Target, a thioredoxin family protein from Archaea: MKLKVFVMDGCPNCPEAKRIAKEVAEELGLSYVEVDIGKPDGQIEGLMLQIASTPSIALEDEVLVRGRVLPKEELMREVLRRLEHRNDD

Starting antibody Fv, each chain numbered sequentially: VH: EVQLVQSGAEVKKPGASVKVSCKASGYTKNIGLIHWVRQAPGQGLEWIGGIVPQVRKAKYRQKFQGRVTMTADTSTSTVYMELSSLRSEDTAVYYCARPVIRLEEDGVDRNTYVWGQGTLVTVSS VL: DVQVTQSPSSLSASVGDRVTITCRSSQSLTDSSGNKYLSWYLHKPGKAPQLLIYEGSNRASGVPDRFSGSGSGTDFTLTISSLQPEDFATYYCMQNLGLQWTFGQGTKVEIK

Predicted complex (target, then binder):
């Protein structure tokens, strides 16, 4: 399962978002993936998820954060909420 | 080099409680998600639940809801699973498992989860 | 809750045989991006479970290439192309779609 961080060159808040997402991914056993929306492949993936700003964070195809840094505990709770719902009917 | 070391074997009477510990050692700065799994004699593997110590959140399989409590001591990198109102069918080997903490090293560790050695709990009259 | 069912419950085979074990889930374990939330474990008495296959088809580190996983949606298969003496064990599929794990009931592979 992938925790994706959408970034681009010159994004001042992207370094902090990367650090936080990497820590959350390691602690929850998720794959950490960076998507550079300034490059052709990343631009396509960002458009499919309607990513208009950076940093943004998604769990697989579900966008959790758009255009801002979420504190580590808050991001962890959002991820866990989605993981719990994936088991619910 | 992450290792999970569990507490020793226990013998309990029906109606008692047991508390199994699982200590992370090696290169572990934070306790991540810890899952608990058991196997009774002649039975399959059974997930009991999991705990995320950082946000004090636990999820239990419905079957164990009300009898199991998972806790953590972050200062000692240890998680606990307590099972109450023990029955003979709770006789099993209990395992903890956690995700591998990846260091910034090129492809060195590909394991998804590290498992503890197991703790035998025997419930007998 | 997501349920998973294995087939067969047990089988007898000889060294060198091709073995196939199936796992069926109550709901799709494949998302719209093609990610597969199913793992296969090997378990021997007195030892911790050993991960063989993760994400449907990826071999875990150190797992011999005679082990392969396939399938999508609700139907998954573990294949052992040429059974070895060390492969006589119980095999489990496990779903990890979300936070909760569900193991199949197991398939015991015994020497014929």
């Amino acid at each position: 399962m992938k925790l994706k961080v959408f970034v681009m060159d010159g994004c001042p808040n992207c370094p902090e978002a990367k650090r936080i997402a990497k820590e959350v991914a390691e602690e929850l056993g998720l794959s950490y993936v960076e998507v550079d929306i300034g490059k052709p492949d990343g631009q396509i993936e960002g458009l499919m998820l309607q990513i208009a700003s950076t940093p943004s964070i998604a769990l697989e195809d579900e966008v959790l954060v758009r255009g801002r840094v979420l504190p580590k505990e808050e991001l962890m709770r959002e991820v866990l909420r989605r993981l719990e719902h994936r088991n619910d009917d | 080099e992450v290792q999970l070391v569990q507490s020793g074997a226990e013998v309990k009477k029906p109606g008692a409680s047991v508390k199994v510990s699982c200590k992370a050692s090696g290169y572990t700065k934070n306790i991540g998600l810890i899952h608990w799994v058991r196997q009774a004699p002649g039975q399959g593997l059974e997930w009991i639940g999991g705990i995320v110590p950082q946000v004090r959140k636990a999820k239990y399989r419905q079957k164990f809801q009300g009898r199991v409590t998972m806790t953590a001591d972050t200062s000692t990198s240890t998680v606990y699973m307590e099972l109450s109102s023990l029955r003979s069918e709770d006789t099993a080997v209990y395992y903890c498992a956690r995700p591998v903490i990846r260091l910034e090293e090129d492809g060195v560790d590909r394991n998804t989860y590290v498992w503890g050695q197991g703790t035998l709990v025997t419930v007998s009259s | 809750d997501v349920q998973v069912t294995q087939s067969p419950s047990s089988l007898s085979a000889s060294v060198g045989d091709r073995v196939t074990i199936t796992c069926r889930s109550s709901q799709s374990l494949t998302d719209s991006s093609g990610n597969k939330y199913l793992s296969w474990y090997l378990h021997k008495p007195g030892k911790a479970p050993q991960l063989l296959i993760y994400e449907g088809s990826n071999r875990a580190s150190g797992v011999p290439d005679r082990f392969s996983g396939s399938g999508s949606g609700t139907d998954f298969t573990l294949t052992i192309s040429s059974l070895q003496p060390e492969d006589f064990a119980t095999y489990y599929c496990m779903q990890n779609l979300g936070l909760q794990w569900t193991f199949g009931q197991g398939t015991k592979v015994e020497i014929k």

All structures and outcomes here are computed predictions, not laboratory measurements.

Design 1 makes two changes, heavy V55→T and light L99→K. In CDR-H2, the valine rests against target E73, M76 and R77; in CDR-L3, the leucine's backbone hydrogen-bonds to target L83 and N87. Relative to the starting baseline, the pair greatly weakens the predicted association. No reliable pose emerges. Both side chains become more polar, but their effects cannot be separated here.

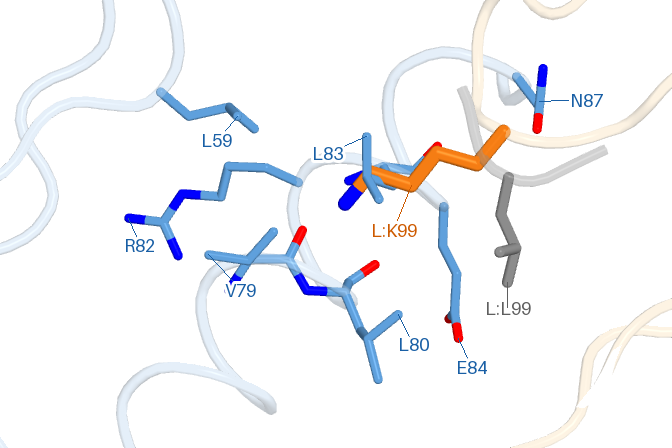
Light L99→K overlaid on the baseline pose near target L80, L83, E84 and N87, with the old side chain gray, the new one orange and the target blue. Throughout, dashed lines are the polar contacts of just the one model drawn; the discussion ignores those that don't recur across predictions.

Design 2 carries heavy Q54→T in CDR-H2, where glutamine lies against target M76. The predicted verdict is a much improved binder, which becomes the baseline. Threonine keeps that contact and hydrogen-bonds to target E27, probably because its short side chain holds a hydroxyl near the carboxylate. Heavy R98 also gains a salt bridge to target E26, though some contacts with target L80, L83 and R86 are lost.

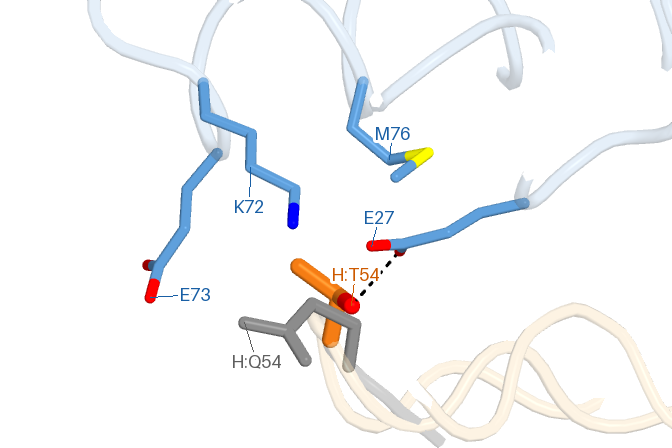
Heavy Q54→T with target E27, K72, E73 and M76.

Design 3 combines heavy P99→N and light G98→S. The CDR-H3 proline sits against target G29, while the CDR-L3 glycine grazes target L83, R86 and N87. This variant is expected to bind less strongly. Asparagine bonds to the backbone of target E26 and serine meets target N87, but the pose shifts. Lost packing on target L28 and M76, and the broken bond from heavy T54, may outweigh the gains.

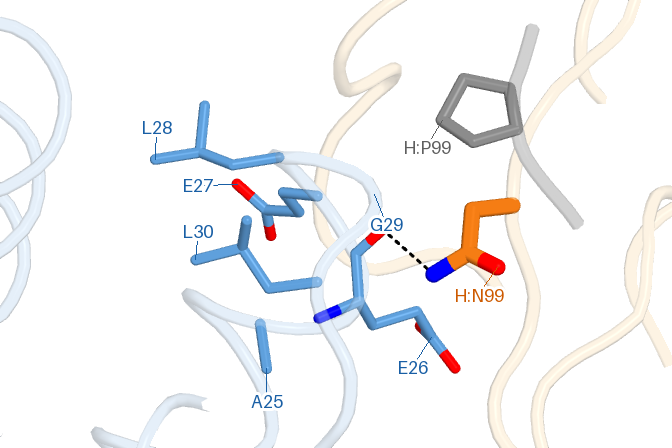
Heavy P99→N with target A25 through L30.

Design 4 pairs light D31→K with light L97→D. Both original residues hold target R86, aspartate by a salt bridge and leucine by packing and a backbone hydrogen bond; the aspartate also lies near acidic target E60. The pair appears to impair modeled binding severely. The pose moves, and neither new residue keeps a stable contact. Losing the grip on the arginine plausibly costs more than relieving repulsion gains.

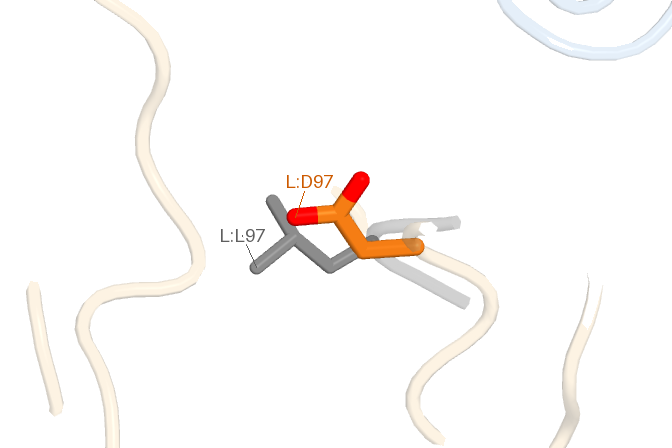
Light L97→D, with the old binder overlaid on the new pose and no target residue near enough to draw.

Design 5 makes the single change heavy P99→Q, at the contact with target G29. Relative to the baseline, it seems to strongly disfavor predicted complex formation. The pose is uncertain. Proline's compact ring may shape CDR-H3 and fit against the target's loop in a way a long polar side chain cannot.

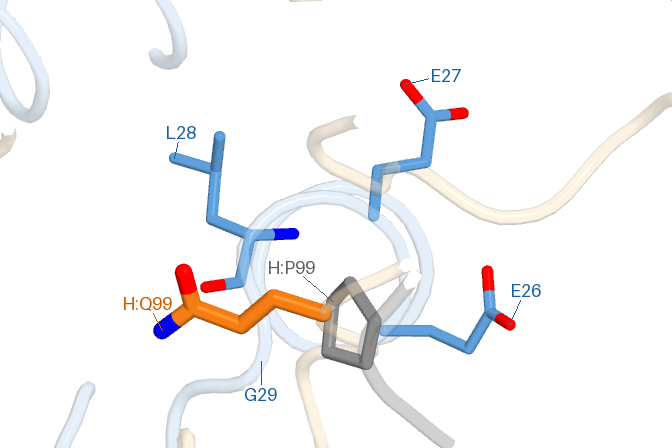
Heavy P99→Q overlaid on the baseline pose near target E26 through G29.

Design 6 introduces heavy V55→R, where valine nestles against target E73, M76 and R77. The change sharply weakens the computed association, and no dependable pose remains. Arginine is probably too large for this spot on the helix, and it would bring positive charge near target R77.

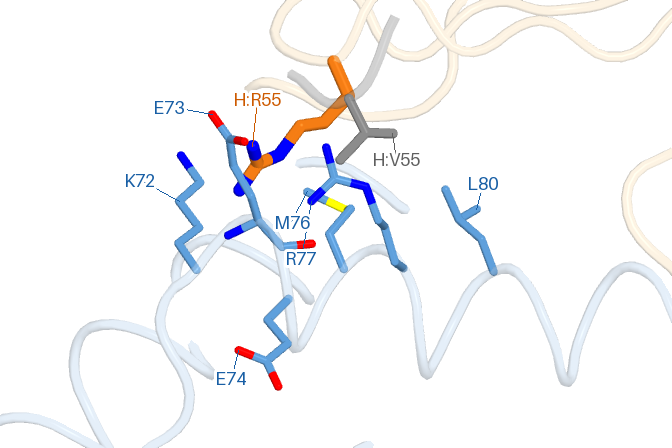
Heavy V55→R overlaid on the baseline pose near target E73, M76 and R77.

Design 7 changes the same valine by heavy V55→T alone. The predicted verdict is a badly impaired binder, without a trustworthy pose. Threonine nearly matches valine in shape, so the likely cost is a hydroxyl pressed against nonpolar atoms. This change would suffice to explain design 1, leaving the effect of light L99→K unknown.

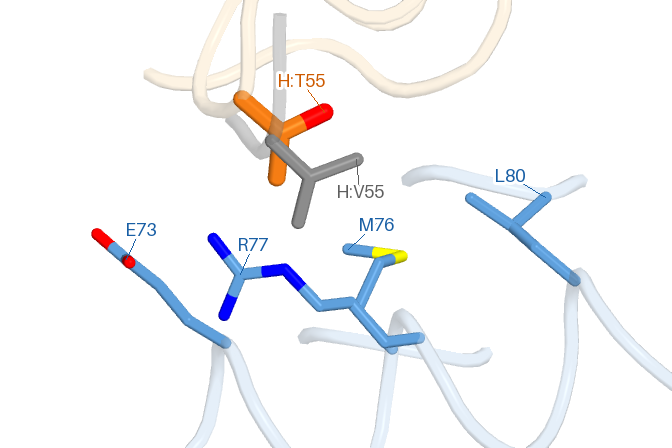
Heavy V55→T overlaid on the baseline pose near target E73, M76, R77 and L80.

Design 8 carries light N35→K in CDR-L1, where asparagine hydrogen-bonds to target E60. The variant is predicted to bind about as strongly, so the baseline stays. Lysine only brushes target M1 and forms no salt bridge, while heavy I101 and D109 gain contacts with target L30 and S31. The original bond seems dispensable, or its loss is offset.

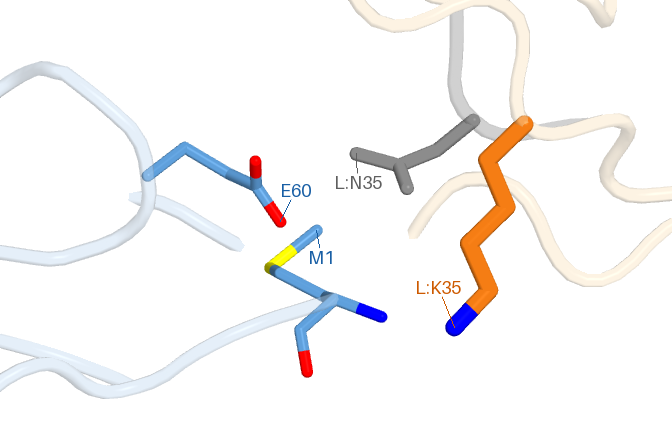
Light N35→K with target M1 and E60.

Design 9 combines light S33→G and light Y37→L. The serine skims target E60 and D61, and the tyrosine lies against target M1 and R86. Together the changes appear to impair modeled binding. Glycine has no lasting contact, leucine hardly reaches the tyrosine's partners, and CDR-L3 loses backbone bonds to target N87. The missing aromatic ring may matter, though neither change is isolated.

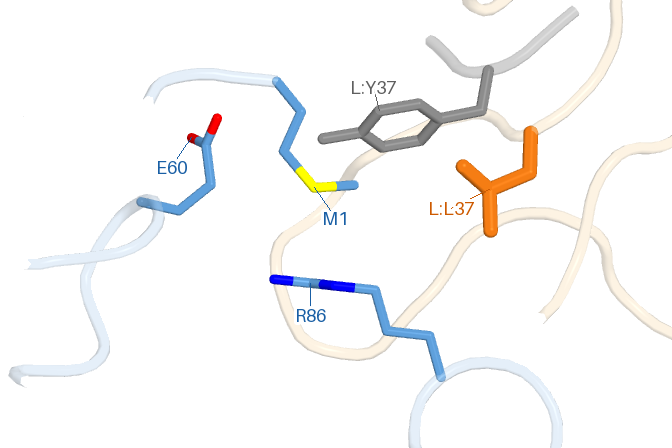
Light Y37→L with target M1, E60 and R86.

Design 10 pairs heavy N30→M with light G98→L. The CDR-H1 asparagine hydrogen-bonds to target E27, and the glycine sits just within reach of target L83, R86 and N87. The pair seems to strongly disfavor complex formation in the prediction, which settles on no clear pose. The lost polar bond, crowding in CDR-L3, or both could be responsible.

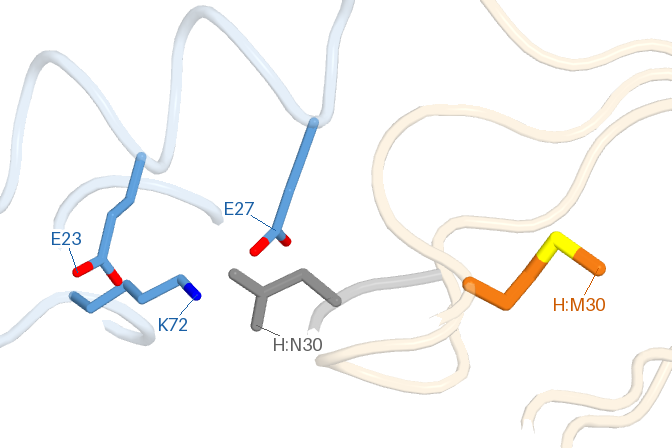
Heavy N30→M overlaid on the baseline pose near target E23, E27 and K72.

Design 11 makes heavy R98→Y and light Q95→D. The arginine forms a salt bridge with target E26, while the glutamine has only glancing contact with target N87. Relative to the baseline, the predicted association is far weaker, with no reliable pose. Tyrosine cannot replace the charge pairing, a plausible cause, but the added aspartate may contribute.

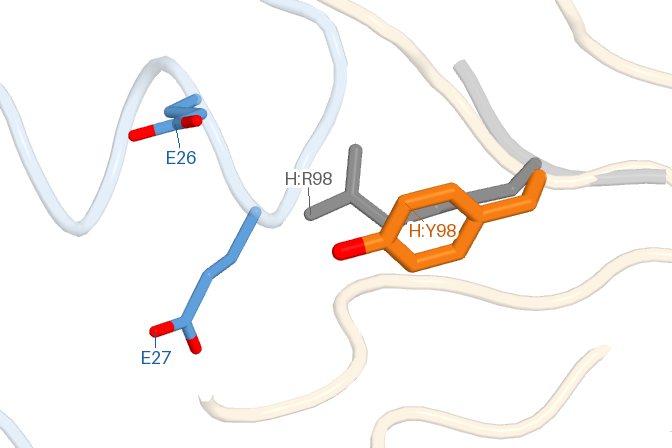
Heavy R98→Y with target E26 and E27.

Design 12 takes light G98→S alone, at the glycine bordering target L83, R86 and N87. The computed verdict is an impaired binder. Serine hydrogen-bonds to target N87, but the backbones of light L99 and Q100 lose their bonds to that residue. Glycine probably permits a loop shape that a side chain disturbs, which may also bear on designs 3 and 10.

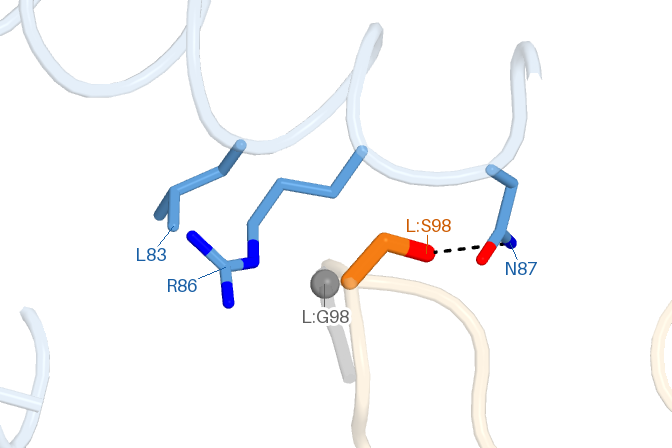
Light G98→S with target L83, R86 and N87.

Design 13 introduces light Y37→W, where tyrosine spans target M1 and R86. This variant is expected to bind less strongly. Tryptophan keeps only the methionine contact, suggesting that an aromatic ring also needs the shape to lie against the arginine.

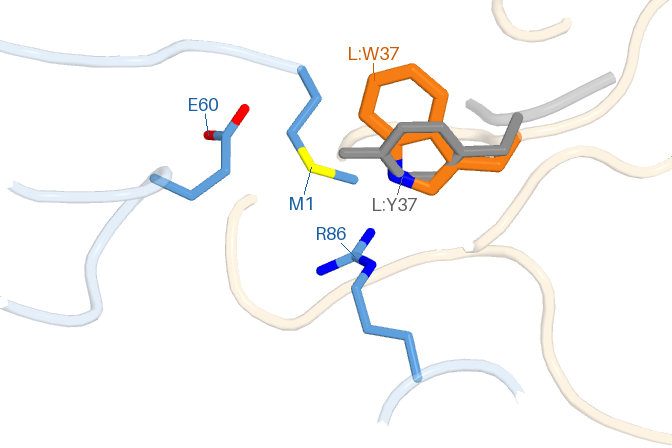
Light Y37→W with target M1, E60 and R86.

Design 14 combines light N35→G and light Q100→I. The asparagine bonds to target E60; the glutamine rests on target N87 and bonds to it through the backbone. The pair appears to enhance modeled binding, and both changes enter the baseline. Glycine gives up its contact, while isoleucine keeps those of glutamine. Light D31 now also packs against target R86, and light E55 bonds to the backbone of target M1. The light chain may settle more snugly, but neither change can take sole credit.

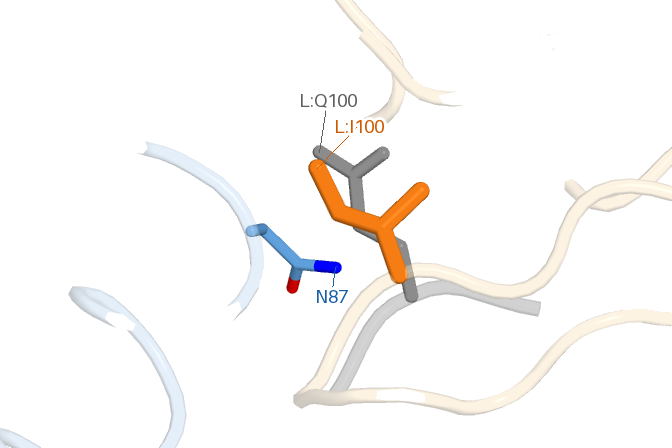
Light Q100→I with target N87.

Design 15 carries heavy N111→E in CDR-H3, where asparagine lightly touches target G29 and S31. Relative to the new baseline, it seems to strongly disfavor predicted complex formation, leaving the pose unresolved. Such faint contacts do not explain the loss, though added negative charge may suit this acidic surface poorly.

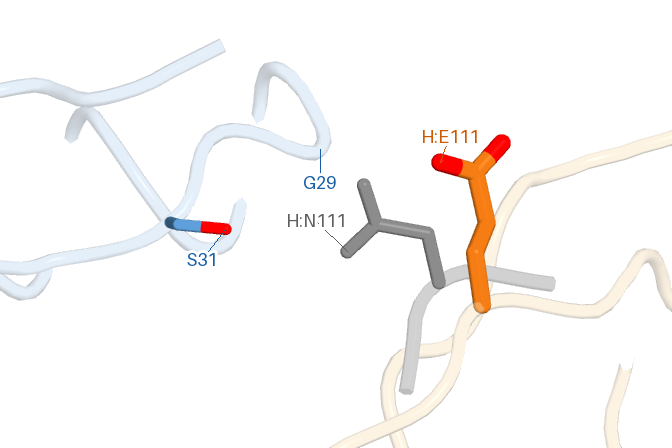
Heavy N111→E overlaid on the baseline pose near target G29 and S31.

Design 16 pairs light L97→I with the reversion light I100→Q. These residues meet target R86 and N87, respectively, through packing and backbone hydrogen bonds. The pair weakens the predicted association. Glutamine retains its contacts, but light I97 loses the backbone bond, and heavy R98 and light E55 release target E26 and M1. Branching near the backbone may distort CDR-L3, although the reversion could share the blame.

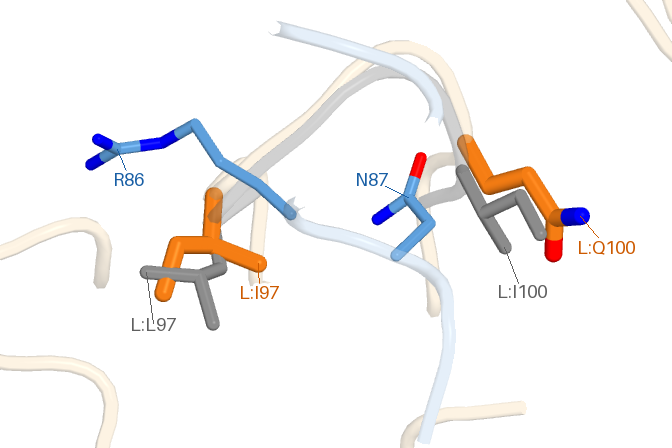
Light L97→I and light I100→Q with target R86 and N87.

Design 17 makes heavy K57→V in CDR-H2. The lysine reaches target L80 and E84 in the starting design but has no stable contact in the baseline. The predicted verdict is an improved binder, and the change is kept. Valine packs against target L80, while heavy K59 forms a salt bridge with target E84. A compact nonpolar side chain likely suits the leucine better, with the nearby lysine supplying the charge.

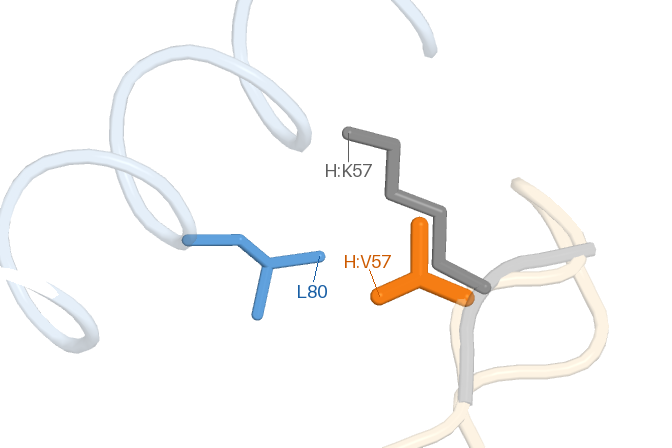
Heavy K57→V with target L80.

Design 18 combines heavy D109→E and light Y37→H. The aspartate grazes target Y32; the light-chain tyrosine packs against target M1 and R86 and now bonds to target E60. The variant is expected to bind far less strongly. Glutamate remains marginal, histidine keeps only target M1, and light S33 loses its bond to target D61. The contacts point toward the smaller ring as the cause, without isolating it.

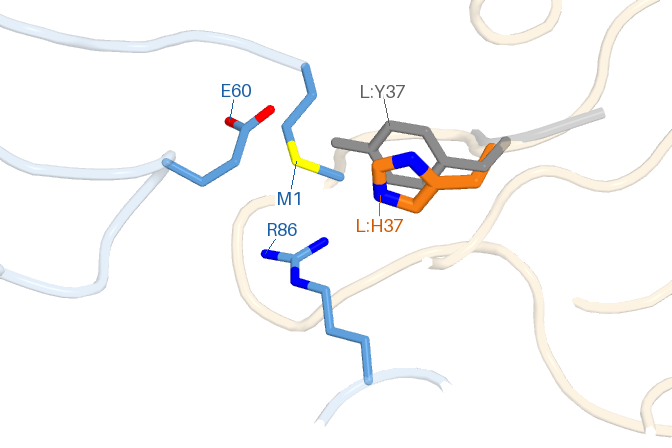
Light Y37→H with target M1, E60 and R86.

The best overall is design 17, carrying heavy Q54→T and K57→V with light N35→G and Q100→I. Its interface is confidently modeled, and it is predicted to bind far better than the start.

Its sequence: VH: EVQLVQSGAEVKKPGASVKVSCKASGYTKNIGLIHWVRQAPGQGLEWIGGIVPTVRVAKYRQKFQGRVTMTADTSTSTVYMELSSLRSEDTAVYYCARPVIRLEEDGVDRNTYVWGQGTLVTVSS VL: DVQVTQSPSSLSASVGDRVTITCRSSQSLTDSSGGKYLSWYLHKPGKAPQLLIYEGSNRASGVPDRFSGSGSGTDFTLTISSLQPEDFATYYCMQNLGLIWTFGQGTKVEIK

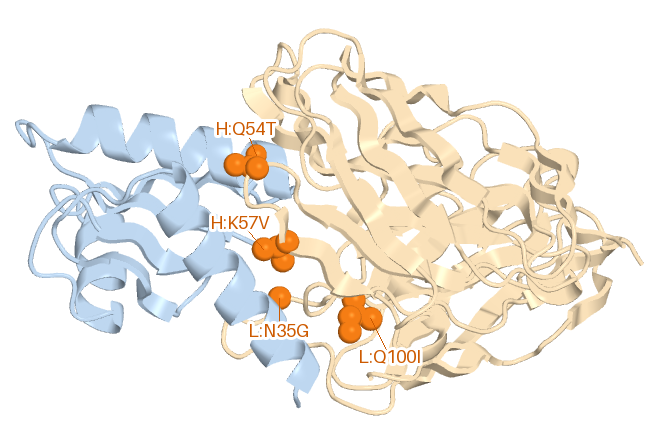
The whole final complex, target pale blue and binder pale orange, with side chains that differ from the start as orange spheres.

The predictions favor compact nonpolar side chains against the helical patch around target L28, M76 and L80, supplied by heavy V52, V55 and V57. Beside it, they favor hydrogen-bond donors for target E27 (heavy N30 and T54), a positive charge for target E26 (heavy R98), and heavy P99 against target G29. On the light chain, they favor D31, Y37 and L97 around target R86, and a CDR-L3 backbone free to bond to target N87, with glycine at light 98. Light G35 and I100 are favored as a pair.

The predictions argue against polar or charged residues at heavy 55, amides at heavy 99, glutamate at heavy 111, and replacing light Y37. They also disfavor gaining a side-chain hydrogen bond at the expense of existing backbone bonds.